Designing an antibody Fv against NIF3

The target is NGG1p interacting factor NIF3 from Acinetobacter nectaris: MLKFIYFVPESHLEKTKQAIFLAKAGESEKYEHCVWQVKGLGQFKAKQGAKPFLGQIDQLEHVEEWRVETIVREENARHVLNALLDTHPYEEPAFEFKSSMN

The starting Fv, with heavy (HC) and light (LC) chains each numbered sequentially, is: VH: QVHLVQSGSELKKPGASVKVSCKASGYTYTNYAIKWVRQAPGQGLEWMGWIKMATGETAYAQGFTGRFVFSLDTSVDTAFLEISSLKTEDTGIYYCATSPSKNPVHDIYVGLRMKVWGRGTLVTVSS VL: QSVLTQPPSASGTPGQSVNISCSGSSSDKDYTFFYWYQQLPGTAPKLLIYRDDKRASGVPDRFSGSKSDTSASLAISGLRSEDEADYYCATHHILTFHHLFGGGTKLTVL

Folding the sequences together gives this model.
Amino acid sequence: MLKFIYFVPESHLEKTKQAIFLAKAGESEKYEHCVWQVKGLGQFKAKQGAKPFLGQIDQLEHVEEWRVETIVREENARHVLNALLDTHPYEEPAFEFKSSMN
Amino acid sequence: QVHLVQSGSELKKPGASVKVSCKASGYTYTNYAIKWVRQAPGQGLEWMGWIKMATGETAYAQGFTGRFVFSLDTSVDTAFLEISSLKTEDTGIYYCATSPSKNPVHDIYVGLRMKVWGRGTLVTVSS
Amino acid sequence: QSVLTQPPSASGTPGQSVNISCSGSSSDKDYTFFYWYQQLPGTAPKLLIYRDDKRASGVPDRFSGSKSDTSASLAISGLRSEDEADYYCATHHILTFHHLFGGGTKLTVL
Repeated sequence: MLKFIYFVPESHLEKTKQAIFLAKAGESEKYEHCVWQVKGLGQFKAKQGAKPFLGQIDQLEHVEEWRVETIVREENARHVLNALLDTHPYEEPAFEFKSSMN
Repeated sequence: QVHLVQSGSELKKPGASVKVSCKASGYTYTNYAIKWVRQAPGQGLEWMGWIKMATGETAYAQGFTGRFVFSLDTSVDTAFLEISSLKTEDTGIYYCATSPSKNPVHDIYVGLRMKVWGRGTLVTVSS
Repeated sequence: QSVLTQPPSASGTPGQSVNISCSGSSSDKDYTFFYWYQQLPGTAPKLLIYRDDKRASGVPDRFSGSKSDTSASLAISGLRSEDEADYYCATHHILTFHHLFGGGTKLTVL
């Protein structure tokens, strides 16, 4: 059993959750669609020499994203990741699988 | 589009050190990892590891955990590969590659593919 | 250590199809997607196929990828002389993000 963590803009939060649930993320013996999620406010300031897609040099920018956490059986990890990648607005989303320490 | 500009060819003797640079330029988010790939003369591609540009976290492939060091200077969006105690078998072309992300999360992102490649730096080690 | 095995060479004639195989050695479910890279003589590698079967931007549709269990295949239809290159399959580890290249296949167009 793996812990699966990803980050997504609110516009795609429900779409990505439904996609990974169809791939059996968040499923245990007696429960399905199990997820923990939190809305976060990220920030950054581009330093001189950066070429940011969002914002301007030396301006503090804020970006809202949701952190989504669930459990995934190892045999389903590829399907779950593929479901996320098919529905996520970024080609290269931030995600992580972690061992659950048994 | 991000572009990767690598430093010029190096000619070194065994026992010396070399430091190869890979400068990222162009339009993107700053969240990306630089991946290093070696190609010995007439041989295939060999993945060496990665460095996260946002955090400096590194990972090295097996066989590259000794004399090979990745580092960065984020003020100029440049990653470095340093090879110490050079051996003649270190001769080859050293590529950097990346796949930048718009995701602002800095501590997780590594990327799944090598979408953008530098032109490579030839390092020749001969006595 | 995991290994991706490719035939060292392949050949075809213009207009025909060729398949290049890529076999994963082992254990596993911890390696997820296959990628294919083309390296023309004297140039850097170029991404052709990602996530098993998706073409990178600008790649002609005569290039296609497929996966079966721990193996992958790159198919090139309507073979052209400019397709003569080295082709590498690759994969990555889902937990560590370590990458792995196959040994490469030299494609000759006769």

All structures and outcomes below are computed predictions that no measurement has verified.

1. What do HC G26->T in CDR-H1 and HC G111->L in CDR-H3 do? The design ranks lower, so the start remains the working design. The glycines graze target K51 and E92 respectively, while their replacements find no steady partner. HC S101 also loses its hydrogen bond to the target E92 backbone, perhaps because added bulk shifts the loop.

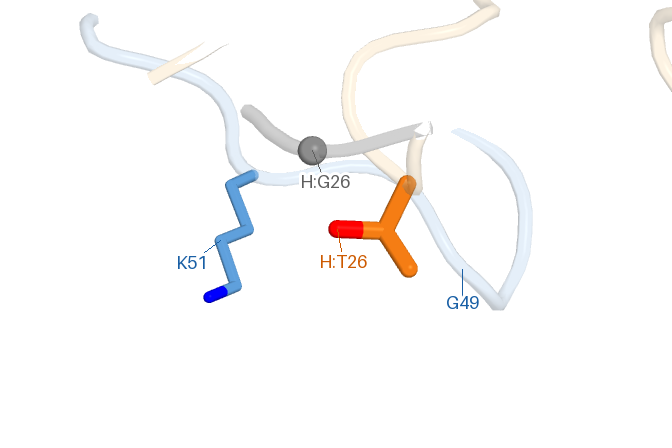
HC G26->T near target G49 and K51, with the old binder overlaid on the new pose (old side chain gray, new orange, target blue). In every panel, a dashed line is a polar contact in that particular model; the text goes by what most predictions agree on, which may be fewer bonds.

2. How do HC S99->D and HC V105->A, both in CDR-H3, fare? Predicted affinity is lower. The alanine meets target G42, but the aspartate replaces a hydrogen bond to target E92 with a like charge, a plausible source of repulsion.

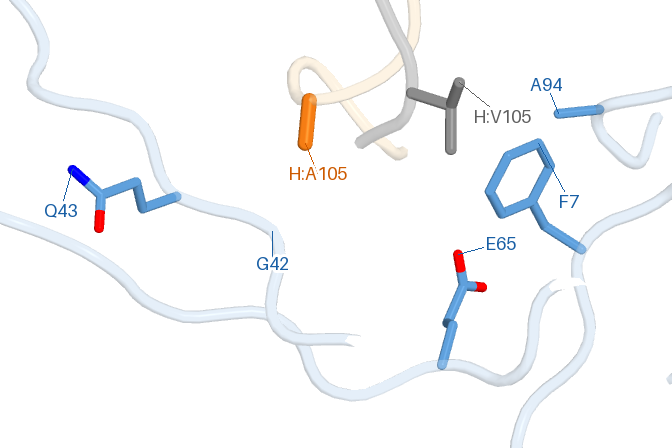
HC V105->A near target G42, Q43 and E65.

3. What about HC Y29->F in CDR-H1 with HC R113->T in CDR-H3? The ranking is about level, and neither is kept. Either ring rests against target F53. Threonine trades salt bridges with target E91 and E92 for a hydrogen bond to E92, suggesting that this positive charge is dispensable.

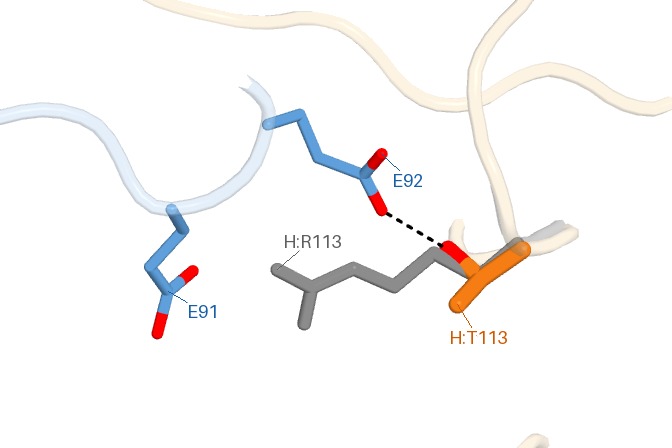
HC R113->T beside target E91 and E92.

4. What happens when HC V105->F joins LC K29->F, LC D30->L and LC T32->S in CDR-L1? The modelled interface improves, and this becomes the working design. Where valine only brushes target E65, phenylalanine lies against G42, F44, V63 and E65. LC F29 and LC L30 make glancing contacts, and LC S32 keeps a backbone hydrogen bond to target R78. Burying the HC ring is an attractive explanation, though no substitution is tested alone.

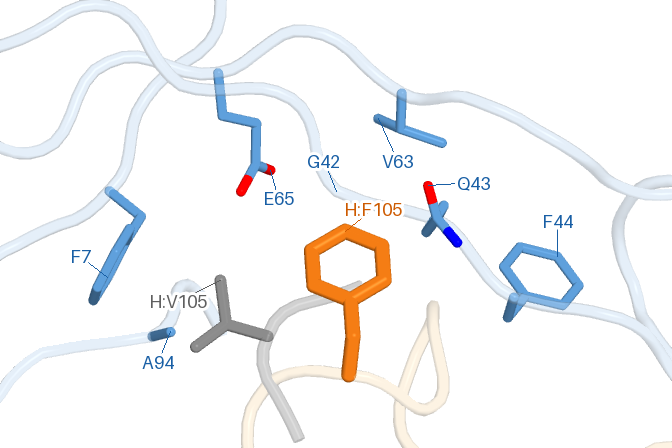
HC V105->F among target G42, F44, V63 and E65.

5. What comes of HC P104->D, HC F105->Y and HC I108->F in CDR-H3, plus LC I94->F in CDR-L3? The variant ranks lower. HC D104 and HC Y105 add hydrogen bonds, and both new phenylalanines reach target F95, but CDR-H1 loses contacts along target K51 to F53. Those losses, or the cost of burying polar groups, may outweigh the gains.

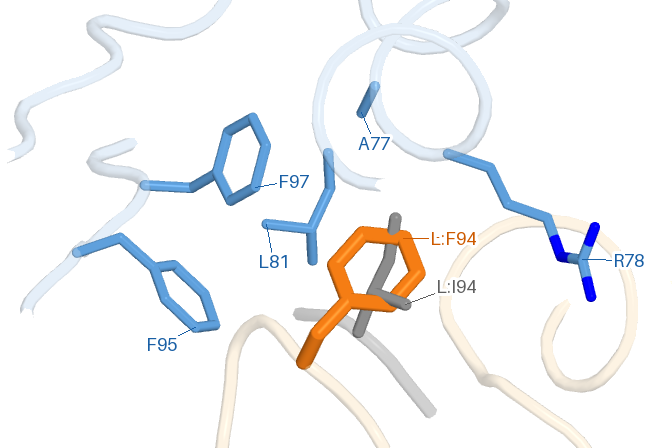
LC I94->F among target A77, R78, L81, F95 and F97.

6. What if HC Y29->F is paired with HC S99->A? Predicted affinity is essentially unchanged, so the working design stays. Phenylalanine gives up a hydrogen bond to the target F53 backbone but reaches F44, and alanine touches target E92 as serine does. Neither hydroxyl appears essential.

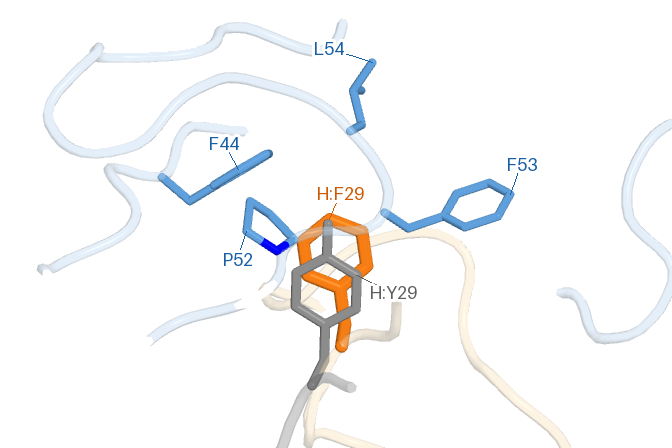
HC Y29->F near target F44, P52 and F53.

7. Where do HC I108->D and LC H99->W in CDR-L3 lead? Predicted affinity is higher, and both enter the working design. The contacts do not explain why. Aspartate puts a like charge near target E96, which isoleucine had rested against, and neither residue at LC 99 steadily touches the target. Elsewhere, LC L95 gains contact with target E74.

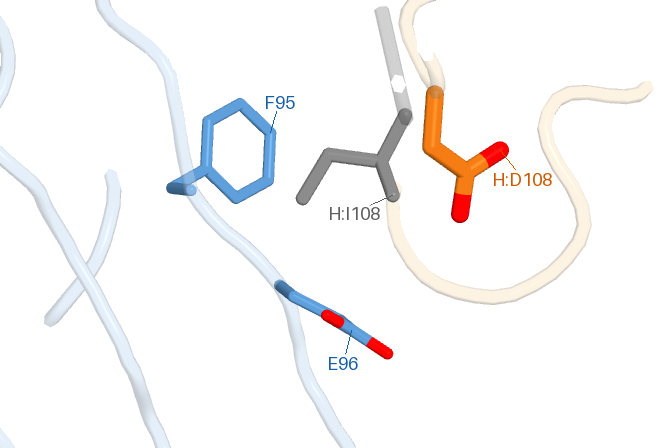
HC I108->D beside target F95 and E96.

8. How does the design respond to HC Y27->F, HC P104->F, LC R51->G and LC L95->R? It ranks far lower. In CDR-L2, glycine forfeits a salt bridge to target D86, a hydrogen bond to N82 and contact with L85. In CDR-L3, arginine keeps target F97 but loses L2 and E74. These losses probably dominate, since HC F27 still skims target K51 and HC F104 extends to target F53 and L54.

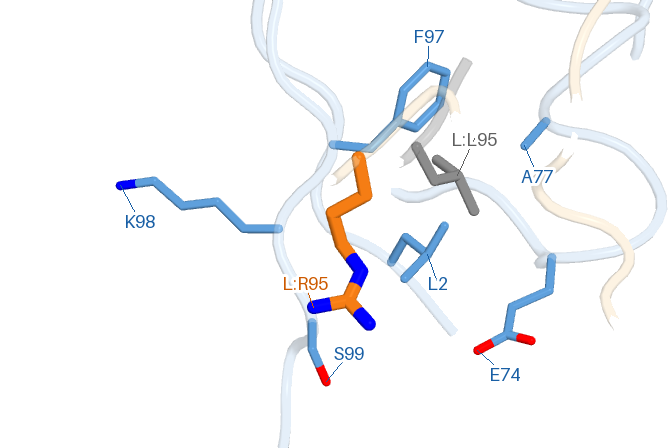
LC L95->R near target L2, E74 and F97.

9. What is the effect of HC M114->L in CDR-H3 and LC H92->L in CDR-L3? The ranking hardly moves, and neither is retained. Neither position engages the target steadily before or after, which fits the result.

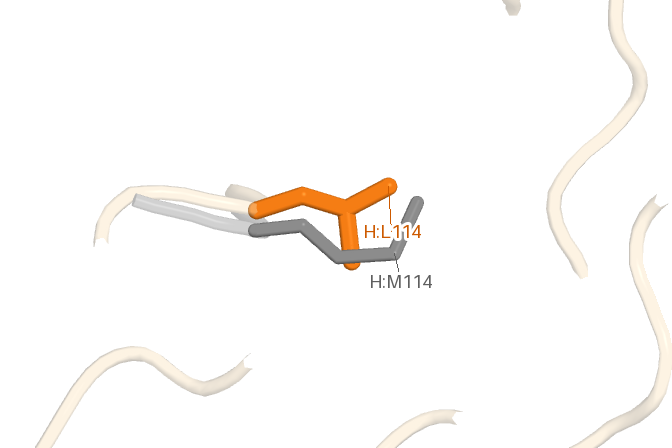
HC M114->L, with no target residue close enough to draw.

10. How about HC Y27->N, HC Y29->R, HC R113->K and LC D52->Y? The modelled interface holds level, leaving the working design in place. The new CDR-H1 residues lie along target K51 to F53, and lysine preserves the salt bridge to target E91 but not E92. In CDR-L2, tyrosine turns a salt bridge with target R78 into a hydrogen bond. The exchanges may roughly cancel.

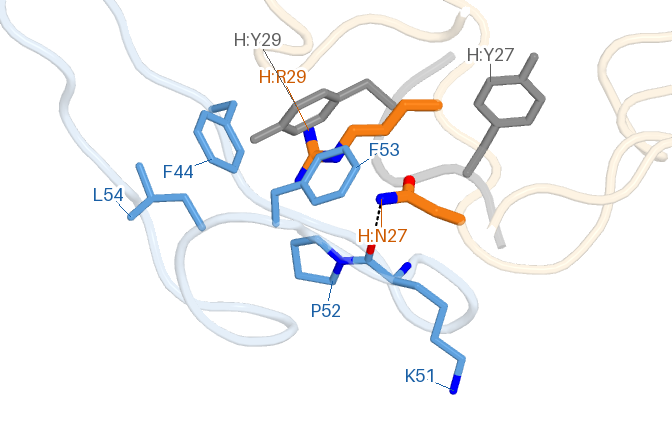
HC Y29->R and HC Y27->N near target K51, P52 and F53.

11. What follows from HC G111->N, LC L30->Y, LC F33->Q and LC D52->Q? The modelled interface deteriorates sharply. LC F33, in CDR-L1, covers target helix residues R78, L81, N82 and L85, whereas glutamine offers just a hydrogen bond to N82. The LC D52 salt bridge to target R78 goes too. The other positions have only faint contacts to begin with, so losing hold of this helix is the likely cause.

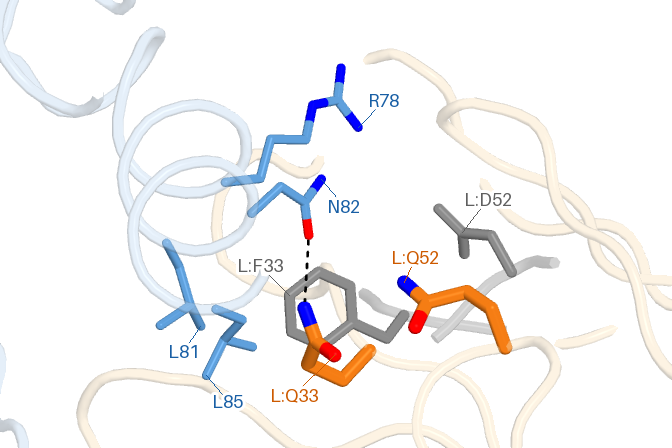
LC F33->Q and LC D52->Q beside target R78, L81, N82 and L85.

12. What do HC Y27->E, HC F105->D, HC L112->I and LC F33->V produce? Predicted affinity is much lower. Aspartate abandons the patch around target F44 and sits near negatively charged E65, while valine scarcely reaches the helix. HC I112 preserves leucine's contacts and HC E27 stays peripheral, pointing to the missing rings at HC 105 and LC 33.

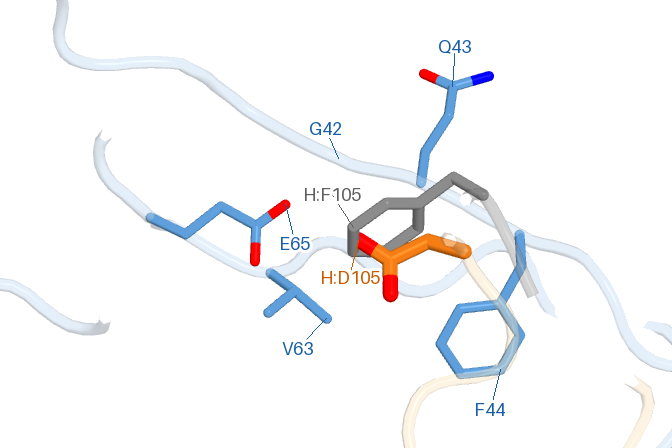
HC F105->D among target G42, F44, V63 and E65.

13. How do HC S99->Y, HC L112->F, LC L30->T and LC D52->I turn out? Together they rank lower. Both new rings touch target E92, and threonine remains marginal. Isoleucine cannot keep the salt bridge to target R78, and HC K115 loses its bridge to target E91. Extra bulk may not repay the lost charge pairing.

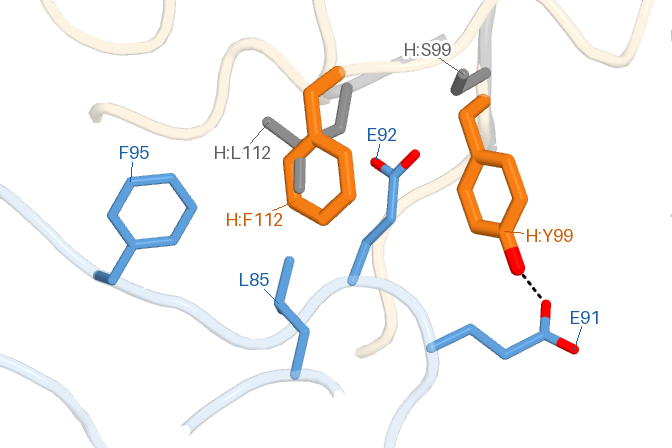
HC L112->F and HC S99->Y near target L85, E91, E92 and F95.

14. What happens with LC S32->T and LC F33->Q? The design ranks far lower. Glutamine again reduces broad helix contact to a hydrogen bond with target N82, and LC 32 loses its backbone bond to target R78. Threonine makes that bond in the starting design, so removing the ring is the stronger suspect.

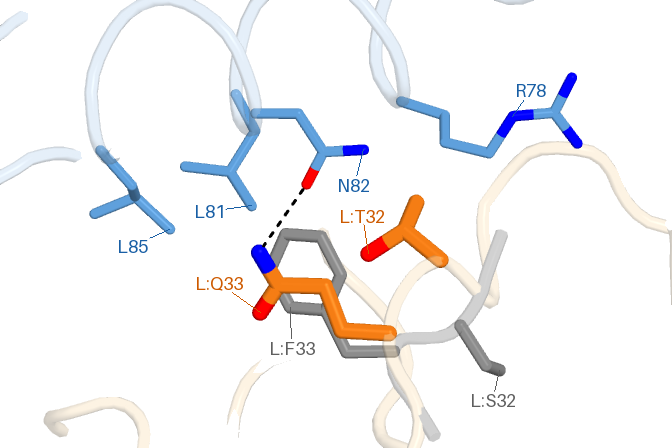
LC F33->Q and LC S32->T beside target R78, L81, N82 and L85.

15. And HC Y109->H with HC K115->T, both in CDR-H3? Predicted affinity is about the same, and the pair is dropped. Histidine hydrogen-bonds to the target P93 backbone instead of E92, and threonine surrenders a salt bridge to target E91. This acidic loop seems to have partners to spare.

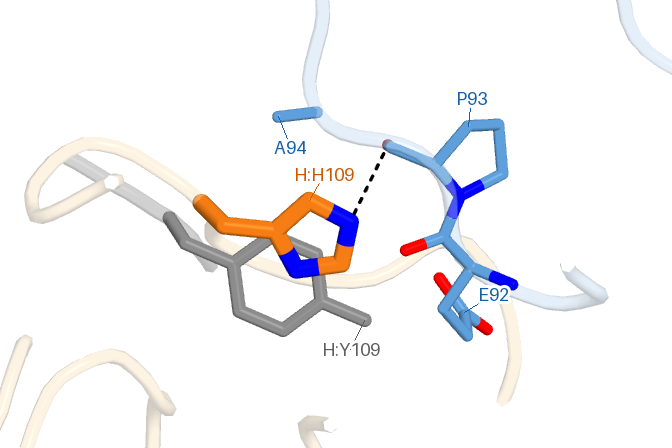
HC Y109->H near target E92, P93 and A94.

16. Where do HC Y27->Q, HC F105->S, HC R113->H and LC R51->Y leave things? The modelled interface deteriorates greatly. Serine retains only target G42, and tyrosine keeps target L85 but loses N82 and D86. Glutamine gains target F53 and histidine still engages target E91 and E92, so HC 105 and LC 51 look more responsible.

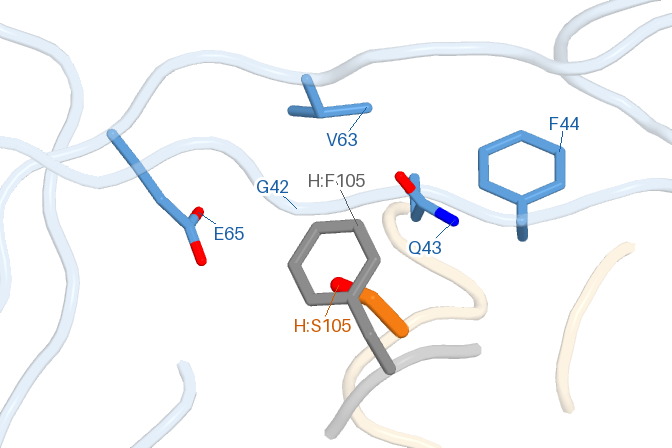
HC F105->S among target G42, F44, V63 and E65.

17. What results from HC Y29->F, HC K102->I, HC Y109->N and LC F33->Y? The ranking is similar, and none is carried forward. HC F29 shifts from target F44 to F53, HC I102 keeps target Y90, and HC N109 moves from target E92 to A94 and F95. LC Y33 loses target L85 but still covers R78, L81 and N82 and hydrogen-bonds to the helix backbone, suggesting that either aromatic ring serves.

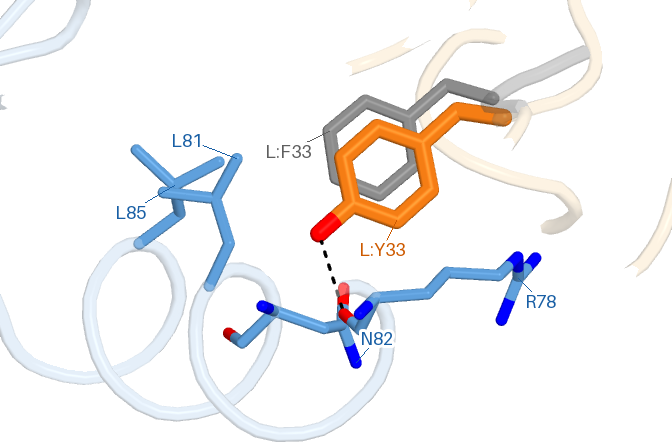
LC F33->Y beside target R78, L81, N82 and L85.

18. What do HC Y29->R and LC L95->Q bring? Predicted affinity is lower. Arginine moves from target F44 to F53, while glutamine exchanges leucine's contacts with target L2, E74 and F97 for a hydrogen bond to target S99. Since the same arginine is tolerated in step 10, lost hydrophobic contact at LC 95 is the likelier cause.

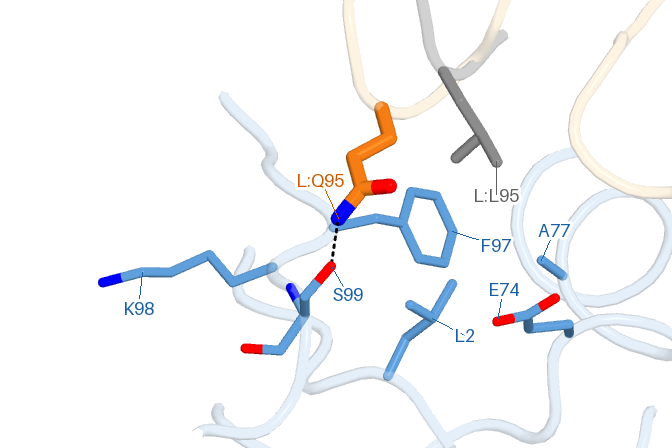
LC L95->Q near target L2, E74, F97 and S99.

The best design carries the substitutions from steps 4 and 7, and ranks far higher than the start, with a confidently predicted interface: VH: QVHLVQSGSELKKPGASVKVSCKASGYTYTNYAIKWVRQAPGQGLEWMGWIKMATGETAYAQGFTGRFVFSLDTSVDTAFLEISSLKTEDTGIYYCATSPSKNPFHDDYVGLRMKVWGRGTLVTVSS VL: QSVLTQPPSASGTPGQSVNISCSGSSSDFLYSFFYWYQQLPGTAPKLLIYRDDKRASGVPDRFSGSKSDTSASLAISGLRSEDEADYYCATHHILTFHWLFGGGTKLTVL

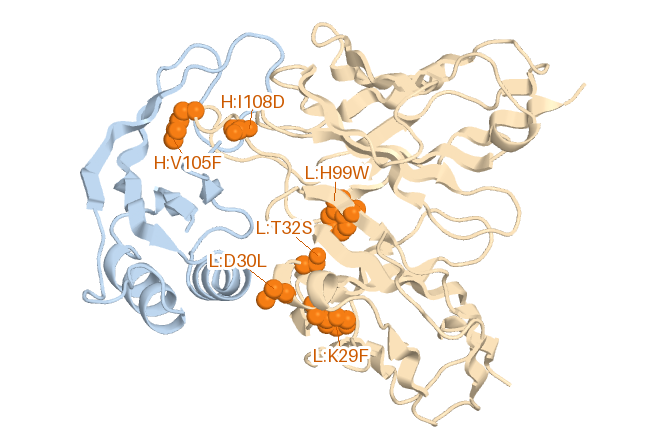
The final complex, with the target pale blue, the binder pale orange and side chains that differ from the start as orange spheres.

The predictions favor aromatic anchors on separate patches: phenylalanine at HC 105 against target G42, F44, V63 and E65, and phenylalanine or tyrosine at LC 33 against the target helix from R78 to L85. They also favor arginine at LC 51 for target N82 and D86, a salt bridge or hydrogen bond from LC 52 to target R78, and leucine at LC 95 for target L2 and F97. HC D108 and LC W99 are favored as a pair, for unclear reasons. HC 29 and the partners of target E91 and E92 allow more variety.

Because substitutions always come in groups, these assignments are inferences. They argue against small or nonaromatic polar residues at either anchor, polar replacements for LC L95, and acidic side chains at HC 99 or HC 105, where target glutamates lie close by.